# Side-chain variants of a minibinder against a DUF35 protein

The target is a DUF35 domain-containing protein from Micromonosporaceae.

Target sequence: MDAGRVWRLYHRGELVGEIDEQSHDFPWTYGRFRPLPGFEPLRPLFVARSAALDADDDETMIRIGDEIRAAVTMTHPDGRPVAEFLLSIEDDEAGFRWHDEPFEDG

Starting binder sequence: MEEFLRALAAIRRVKKSMIGSGVSDEEVARWLENKLAEAEKRYFQLKRAKDNSEEAKREATRLRYEWMYLIDVIYKLKKKMRNQ

Predicted complex (target, then binder):
Amino acid sequence: MDAGRVWRLYHRGELVGEIDEQSHDFPWTYGRFRPLPGFEPLRPLFVARSAALDADDDETMIRIGDEIRAAVTMTHPDGRPVAEFLLSIEDDEAGFRWHDEPFEDG
Amino acid sequence: MEEFLRALAAIRRVKKSMIGSGVSDEEVARWLENKLAEAEKRYFQLKRAKDNSEEAKREATRLRYEWMYLIDVIYKLKKKMRNQ
């Protein structure tokens, strides 16, 4: 029951995927990614970004990264919006980190 | 000017050198996470300053791209380590 923290991904206001939180390696959060049908148009972007990274193609990596950032928003398990995040999705696994506030006095 | 591309290339070069010298994946990951922490700290310092100049915007963009690169590289490396 306590392991039921679910982070949600949206595209144009539509829920397109969920991340079932599994573990932490501060500042990273890892989980199982469950796509909904609305994620299928986005999947090629994540695949292509990963391929561009593997090919040392920084220009493509950045362009696709910007497309993903413009297309995807995330909410905390309690529904509160995530202000800043960076997200990697491969197959059914996701890893991300996030910020809502500056690193001050933290 | 493509300072972030040079910064990425420099990080990539050091990473490749460490691997070629037999440095463990765990130590490489730790080095990369230190670079990530530096980029994150600087990025949020700029964002908090609310400086709207074009120079500040370009620097924030450079740091965000560096941060995005590091996130993916660390994620892939840690996934490899978990599968070993």

All structures here are computed, and every effect on binding is a prediction drawn from them rather than a measurement.

## 1. Y43F

When Y43F is introduced into the starting binder, the first baseline, predicted binding holds steady. The mutation removes a hydroxyl from the binder's second helix. Neither ring makes a consistent target contact in these models, which may explain why the hydroxyl is dispensable. The baseline keeps tyrosine.

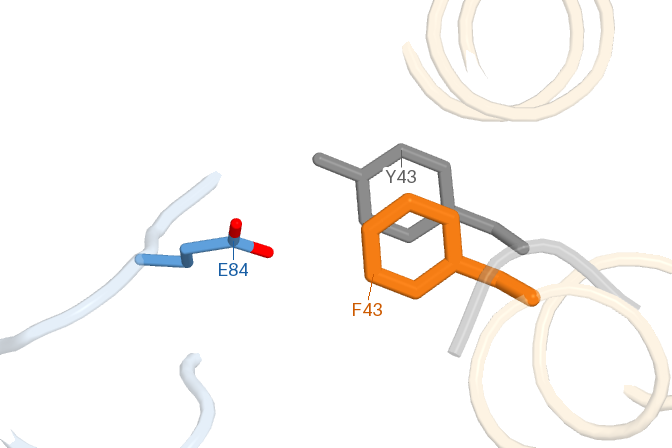
Y43F near target E84, with the old side chain in gray, the new one in orange and the target residue in blue. Each close-up shows one of several predicted models, with close polar atoms joined by dashes; a bond that most other predictions lack is treated as absent in the text.

## 2. K41F

The K41F variant is predicted to bind about as strongly as the baseline and is not kept. Exchanging a positive charge for an aromatic ring is a large chemical change, but neither side chain steadily engages the target from this position on helix 2.

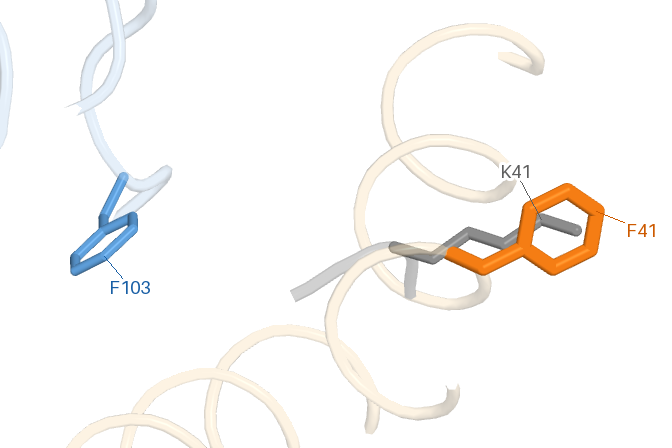
K41F shown with target F103.

## 3. F4M

F4M is worth a look, because it leaves predicted binding essentially unmoved. The phenylalanine, on binder helix 1, rests against target I62, and methionine does the same, joined now by binder M1 and L8. This patch seems to accept a flexible hydrophobic chain as readily as a ring. The baseline retains F4.

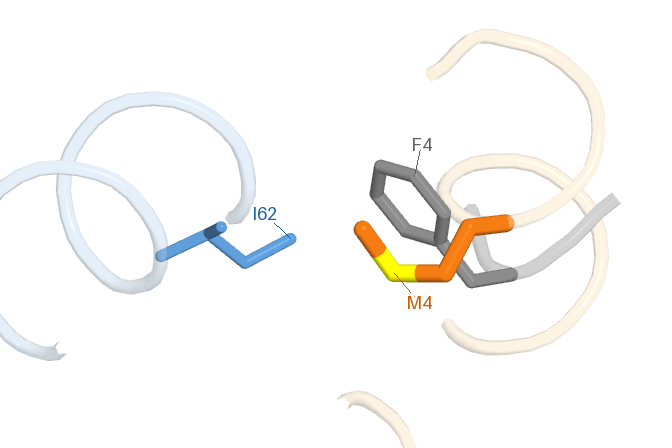
F4M beside target I62.

## 4. K78M

The K78M substitution reduces predicted affinity for the target. On binder helix 3, K78 forms a salt bridge with target D25, which uncharged methionine cannot reproduce. Losing that pair is a plausible cause, although the variant cannot be placed on the target reliably enough to read its contacts. Lysine stays.

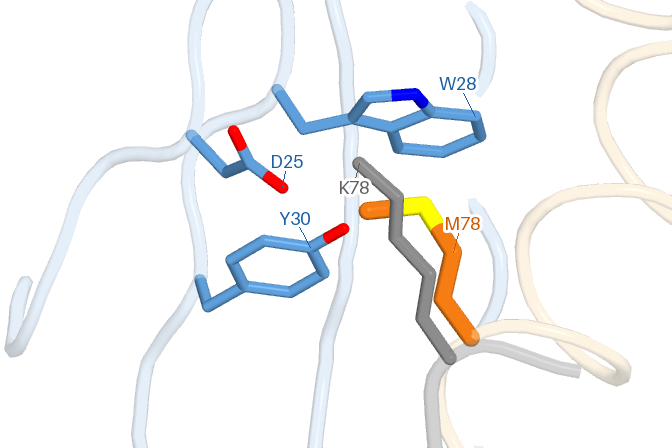
K78M with target D25, W28 and Y30.

## 5. F44E

Against the target, the F44E form is predicted to perform on a par with the baseline. F44, on binder helix 2, lies against target H99, whereas glutamate finds no lasting partner. Either the ring contributes little here or a new contact between binder L8 and target I62 offsets its loss. The mutation is not adopted.

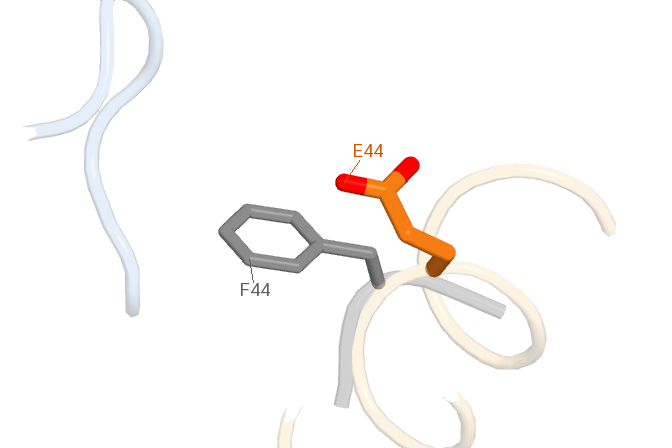
F44E, with the old binder overlaid on the new pose and no target residue near enough to draw.

## 6. D72L

When D72L is introduced into the baseline, predicted binding improves greatly. The aspartate, on binder helix 3, looks well connected: it forms a salt bridge with target R49, hydrogen-bonds to S88 and touches L53. Leucine instead nestles against target R49, M61 and L86. Elsewhere, binder W67 reaches target F85, binder K78 hydrogen-bonds to the backbone of target F26, and binder E33 no longer sits close to the like charge of target D25.

The site is substantially hydrophobic, so the polar bonds probably fail to repay the cost of stripping water from a carboxylate. Leucine can cover nonpolar surface without that penalty. The D72L variant becomes the baseline.

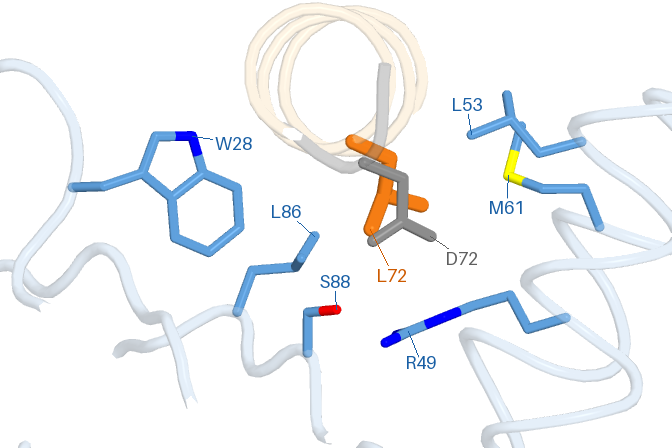
D72L among target W28, R49, L53, M61, L86 and S88.

## 7. K79N

The K79N variant is expected to bind less strongly. K79, toward the end of binder helix 3, forms a salt bridge with target E90, while the shorter, neutral asparagine only grazes that residue. Both reach and positive charge appear useful at this acidic part of the target, and K79 is retained.

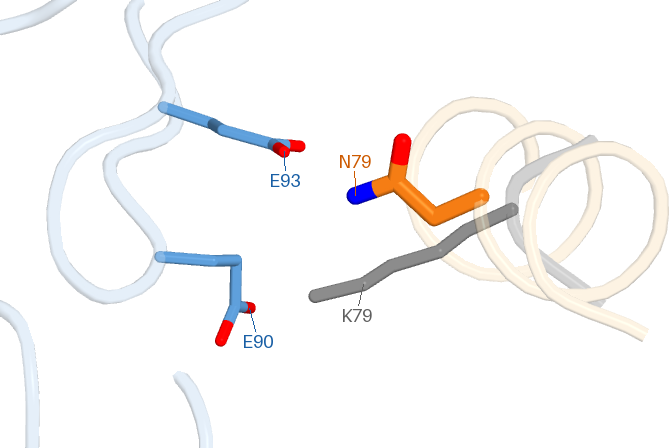
K79N with target E90 and E93.

## 8. R12K

R12K deserves attention, because it impairs predicted binding despite conserving the charge. On binder helix 1, either residue forms salt bridges with target D56 and D58, but only arginine also packs against D56. Its broad, flat guanidinium group probably fits this acidic pair better than the compact amine of lysine. Arginine stays.

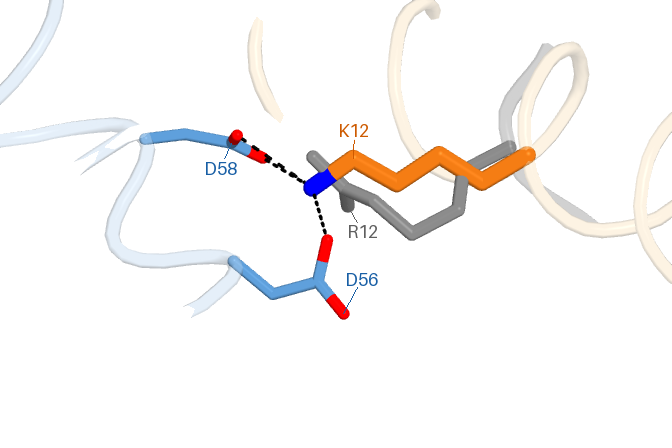
R12K beside target D56 and D58.

## 9. L72Y

The L72Y substitution lowers computed affinity. Tyrosine keeps the contacts with target R49 and L86, adds W28, and hydrogen-bonds to R49 and the L87 backbone, but it loses leucine's contact with target M61. The added bonds apparently cannot compensate for placing a bulky, rigid and partly polar group in this site. The baseline keeps leucine.

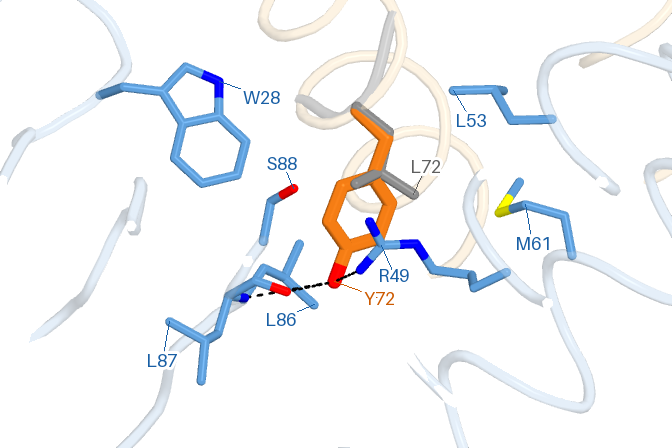
L72Y among target residues including W28, R49, M61, L86 and L87.

## 10. L72S

Against the target, the L72S form is predicted to perform worse than the baseline and is set aside. Serine touches only target L53, giving up R49, M61 and L86. With aspartate, tyrosine and serine all ranking below leucine, binder position 72 seems to favor a nonpolar side chain of intermediate size.

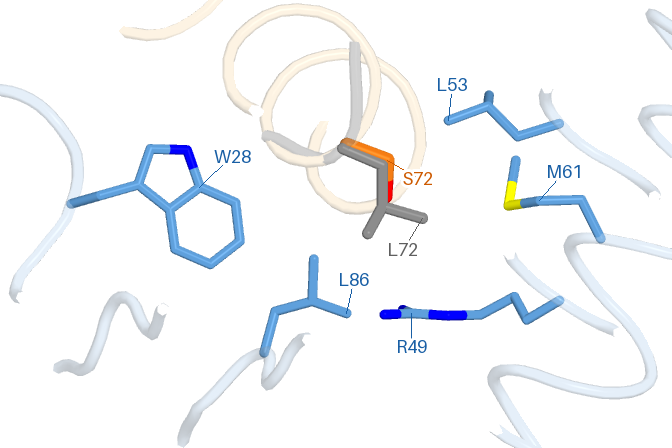
L72S with target W28, R49, L53, M61 and L86.

## 11. M68F

When M68F is introduced into the baseline, predicted binding declines sharply. From binder helix 3, methionine fits against M61 and G65 on a target helix and L86 on a target strand. Phenylalanine retains only L86. A flexible chain can follow the shallow surface over a glycine, and the rigid ring probably cannot. M68 remains.

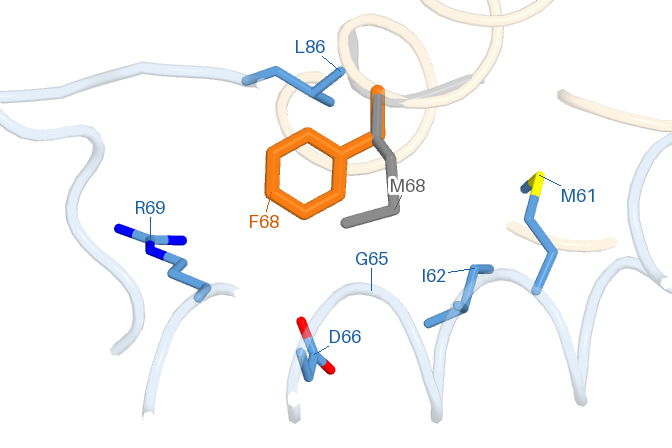
M68F among target M61, I62, G65, D66, R69 and L86.

## 12. Y43L

The Y43L variant is predicted to bind more strongly. In the current baseline, unlike the starting model, binder Y43 engages the target's C-terminal loop, lying against F103 and hydrogen-bonding to the E104 backbone. Leucine gives up that bond but keeps target F103, which binder E40 now touches too.

A smaller side chain may let the loop settle more comfortably against helix 2, though contacts shift elsewhere as well and the cause is uncertain. Y43L joins D72L in the baseline.

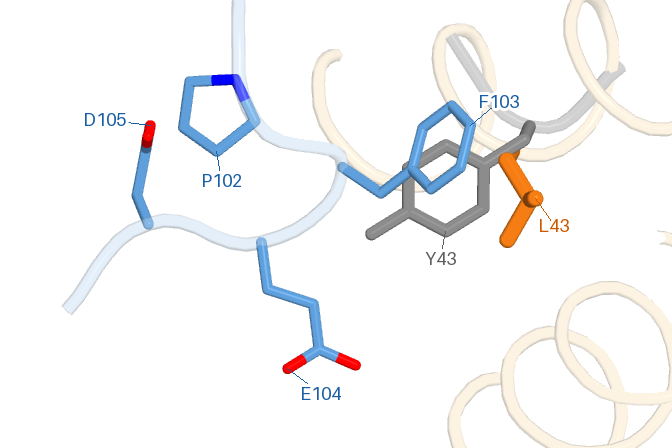
Y43L beside target P102, F103, E104 and D105.

## 13. M1R

M1R merits a look, because it impairs modeled binding from the very tip of the chain. The binder's N-terminal methionine touches target I62, whereas arginine has no stable partner. A charged group is presumably a poor replacement for nonpolar cover over that isoleucine. The baseline is unchanged.

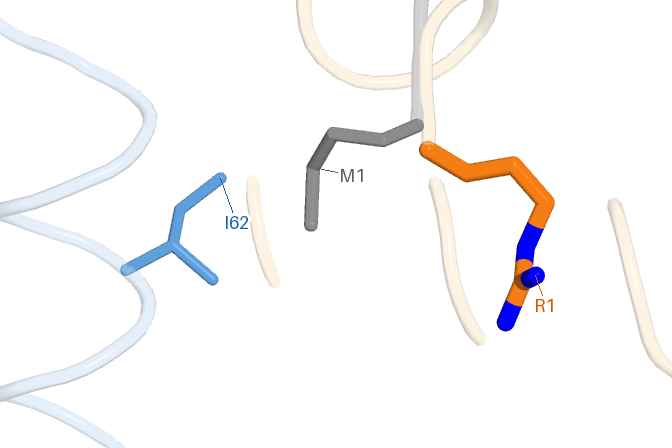
M1R near target I62.

## 14. Y75F

The Y75F substitution is neutral with respect to predicted affinity. From binder helix 3, both rings lie across target Y30, S88, E90, A94 and G95, and phenylalanine also touches E93. The ring appears to do the work on these strands, with little help from the hydroxyl. Tyrosine stays in the baseline.

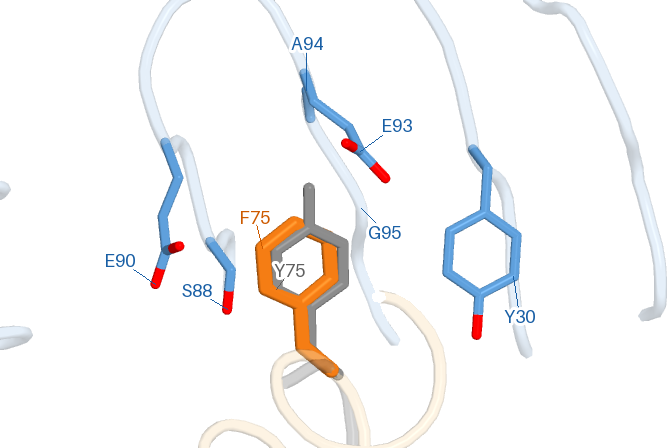
Y75F with target Y30, S88, E90, E93, A94 and G95.

## 15. L36K

Against the target, the L36K form is predicted to perform far worse than the baseline. L36, on binder helix 2, leans on target R97. Lysine preserves the contact but brings a positive charge next to the arginine's own, so repulsion is the likely cause. Leucine is retained.

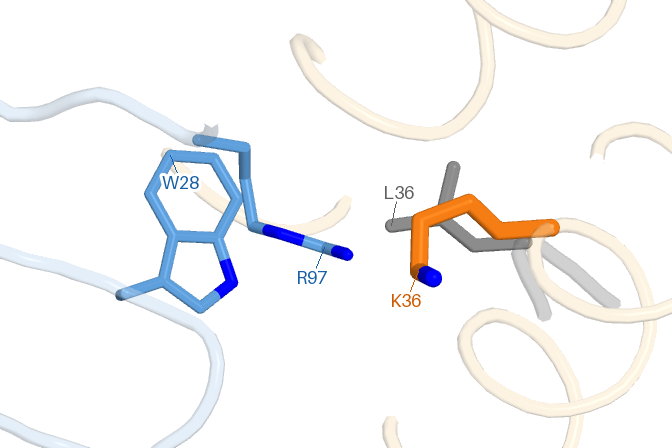
L36K beside target W28 and R97.

## 16. W67R

When W67R is introduced into the baseline, predicted binding stays about level. Tryptophan, on binder helix 3, contacts target E84, F85, L86 and F103. Arginine keeps F103 and forms a salt bridge with E84, so the new charge pair may roughly balance the lost packing. The mutation is not carried forward.

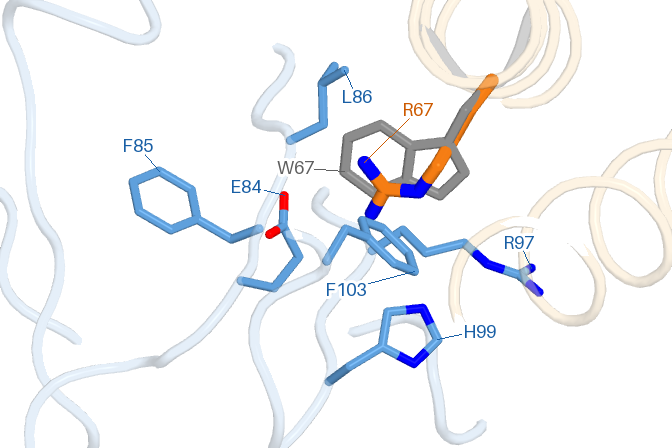
W67R among target E84, F85, L86, R97, H99 and F103.

## 17. I71L

The I71L variant is expected to bind more strongly. Isoleucine, on binder helix 3, sits against target W28, L86 and R97. Leucine keeps these partners and adds target P27, while its backbone gains a hydrogen bond to W28. On helix 2, binder E33 now meets target F26, and binder L36 switches from target R97 to P27.

The two side chains are isomers, which points to shape as the cause: moving the branch one carbon away from the backbone may allow a closer fit. I71L enters the baseline.

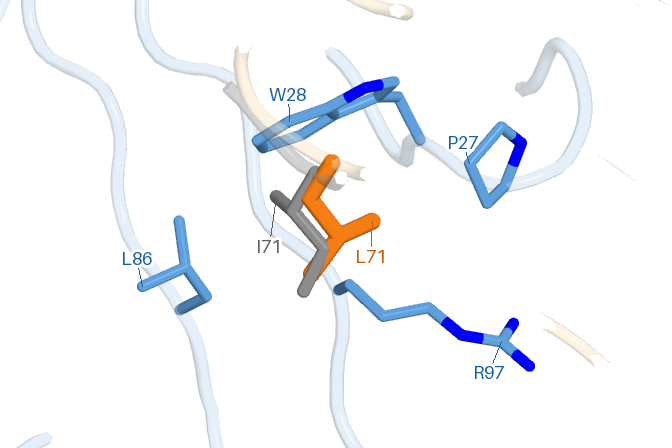
I71L with target P27, W28, L86 and R97.

## 18. L43H

L43H is worth noting, because it does not appreciably move predicted binding. Histidine preserves leucine's contact with target F103 and adds a hydrogen bond to E104, perhaps one that merely replaces a bond to water. Binder position 43 thus seems to tolerate polarity in a side chain smaller than tyrosine. The baseline keeps leucine.

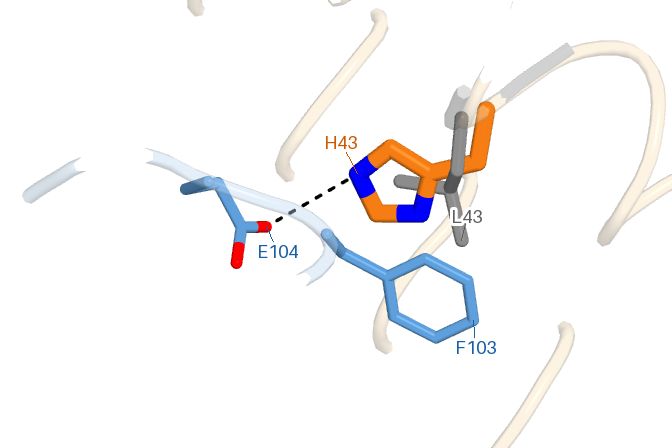
L43H beside target F103 and E104.

## 19. W67R with L71 in place

The W67R substitution, now made in the baseline carrying I71L, is again neutral for predicted affinity. Here tryptophan contacts target F85, L86 and F103. Arginine keeps F103 and hydrogen-bonds to target H99, without the earlier salt bridge to E84. A polar interaction may once more offset lost packing, and W67 stays.

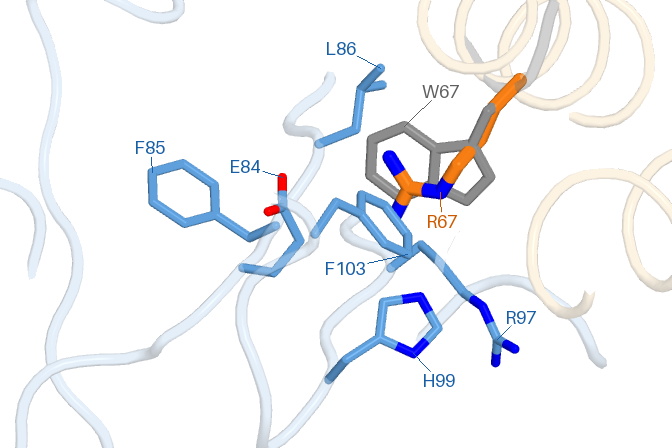
W67R with target E84, F85, L86, R97, H99 and F103.

## The resulting design and the target's preferences

The best design carries Y43L, I71L and D72L. It is predicted to bind far better than the starting binder, and its interface is modeled with confidence.

Final binder sequence: MEEFLRALAAIRRVKKSMIGSGVSDEEVARWLENKLAEAEKRLFQLKRAKDNSEEAKREATRLRYEWMYLLLVIYKLKKKMRNQ

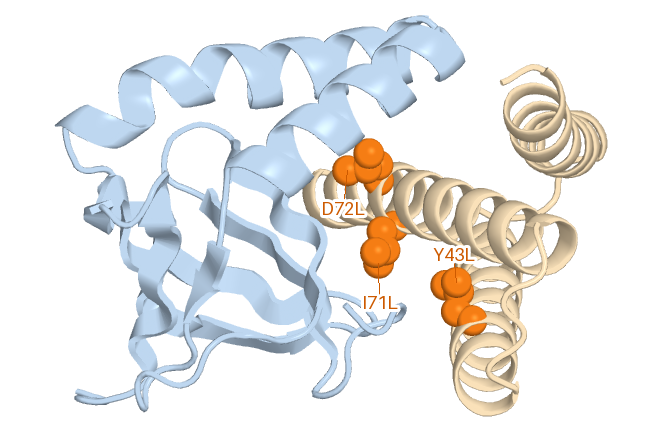
The final complex, with the target in pale blue, the binder in pale orange and the side chains changed by Y43L, I71L and D72L as orange spheres.

The predictions favor a nonpolar core on binder helix 3, with methionine at 68 and leucines at 71 and 72 gathered around target W28, M61 and L86. Shape matters within this core: the aromatic replacements at 68 and 72 rank lower, as do isoleucine at 71 and aspartate or serine at 72. Farther along the helix, either tyrosine or phenylalanine at 75 covers the target's strands.

Around the core, the models favor long, positive side chains facing the target's acids: binder R12 against D56 and D58, K78 against D25, and K79 against E90. Neutral replacements at 78 and 79 are best avoided, as is lysine at 12. Positive charge is not welcome everywhere, however. Binder position 1 does better with methionine than with arginine, and position 36, near target R97, does far better with leucine than with lysine.

Against target F103, the predictions favor a medium-sized residue such as leucine or histidine at binder position 43. Binder positions 4, 41, 44 and 67 tolerate the mutations tried, making them the likeliest places to vary the sequence at little predicted cost.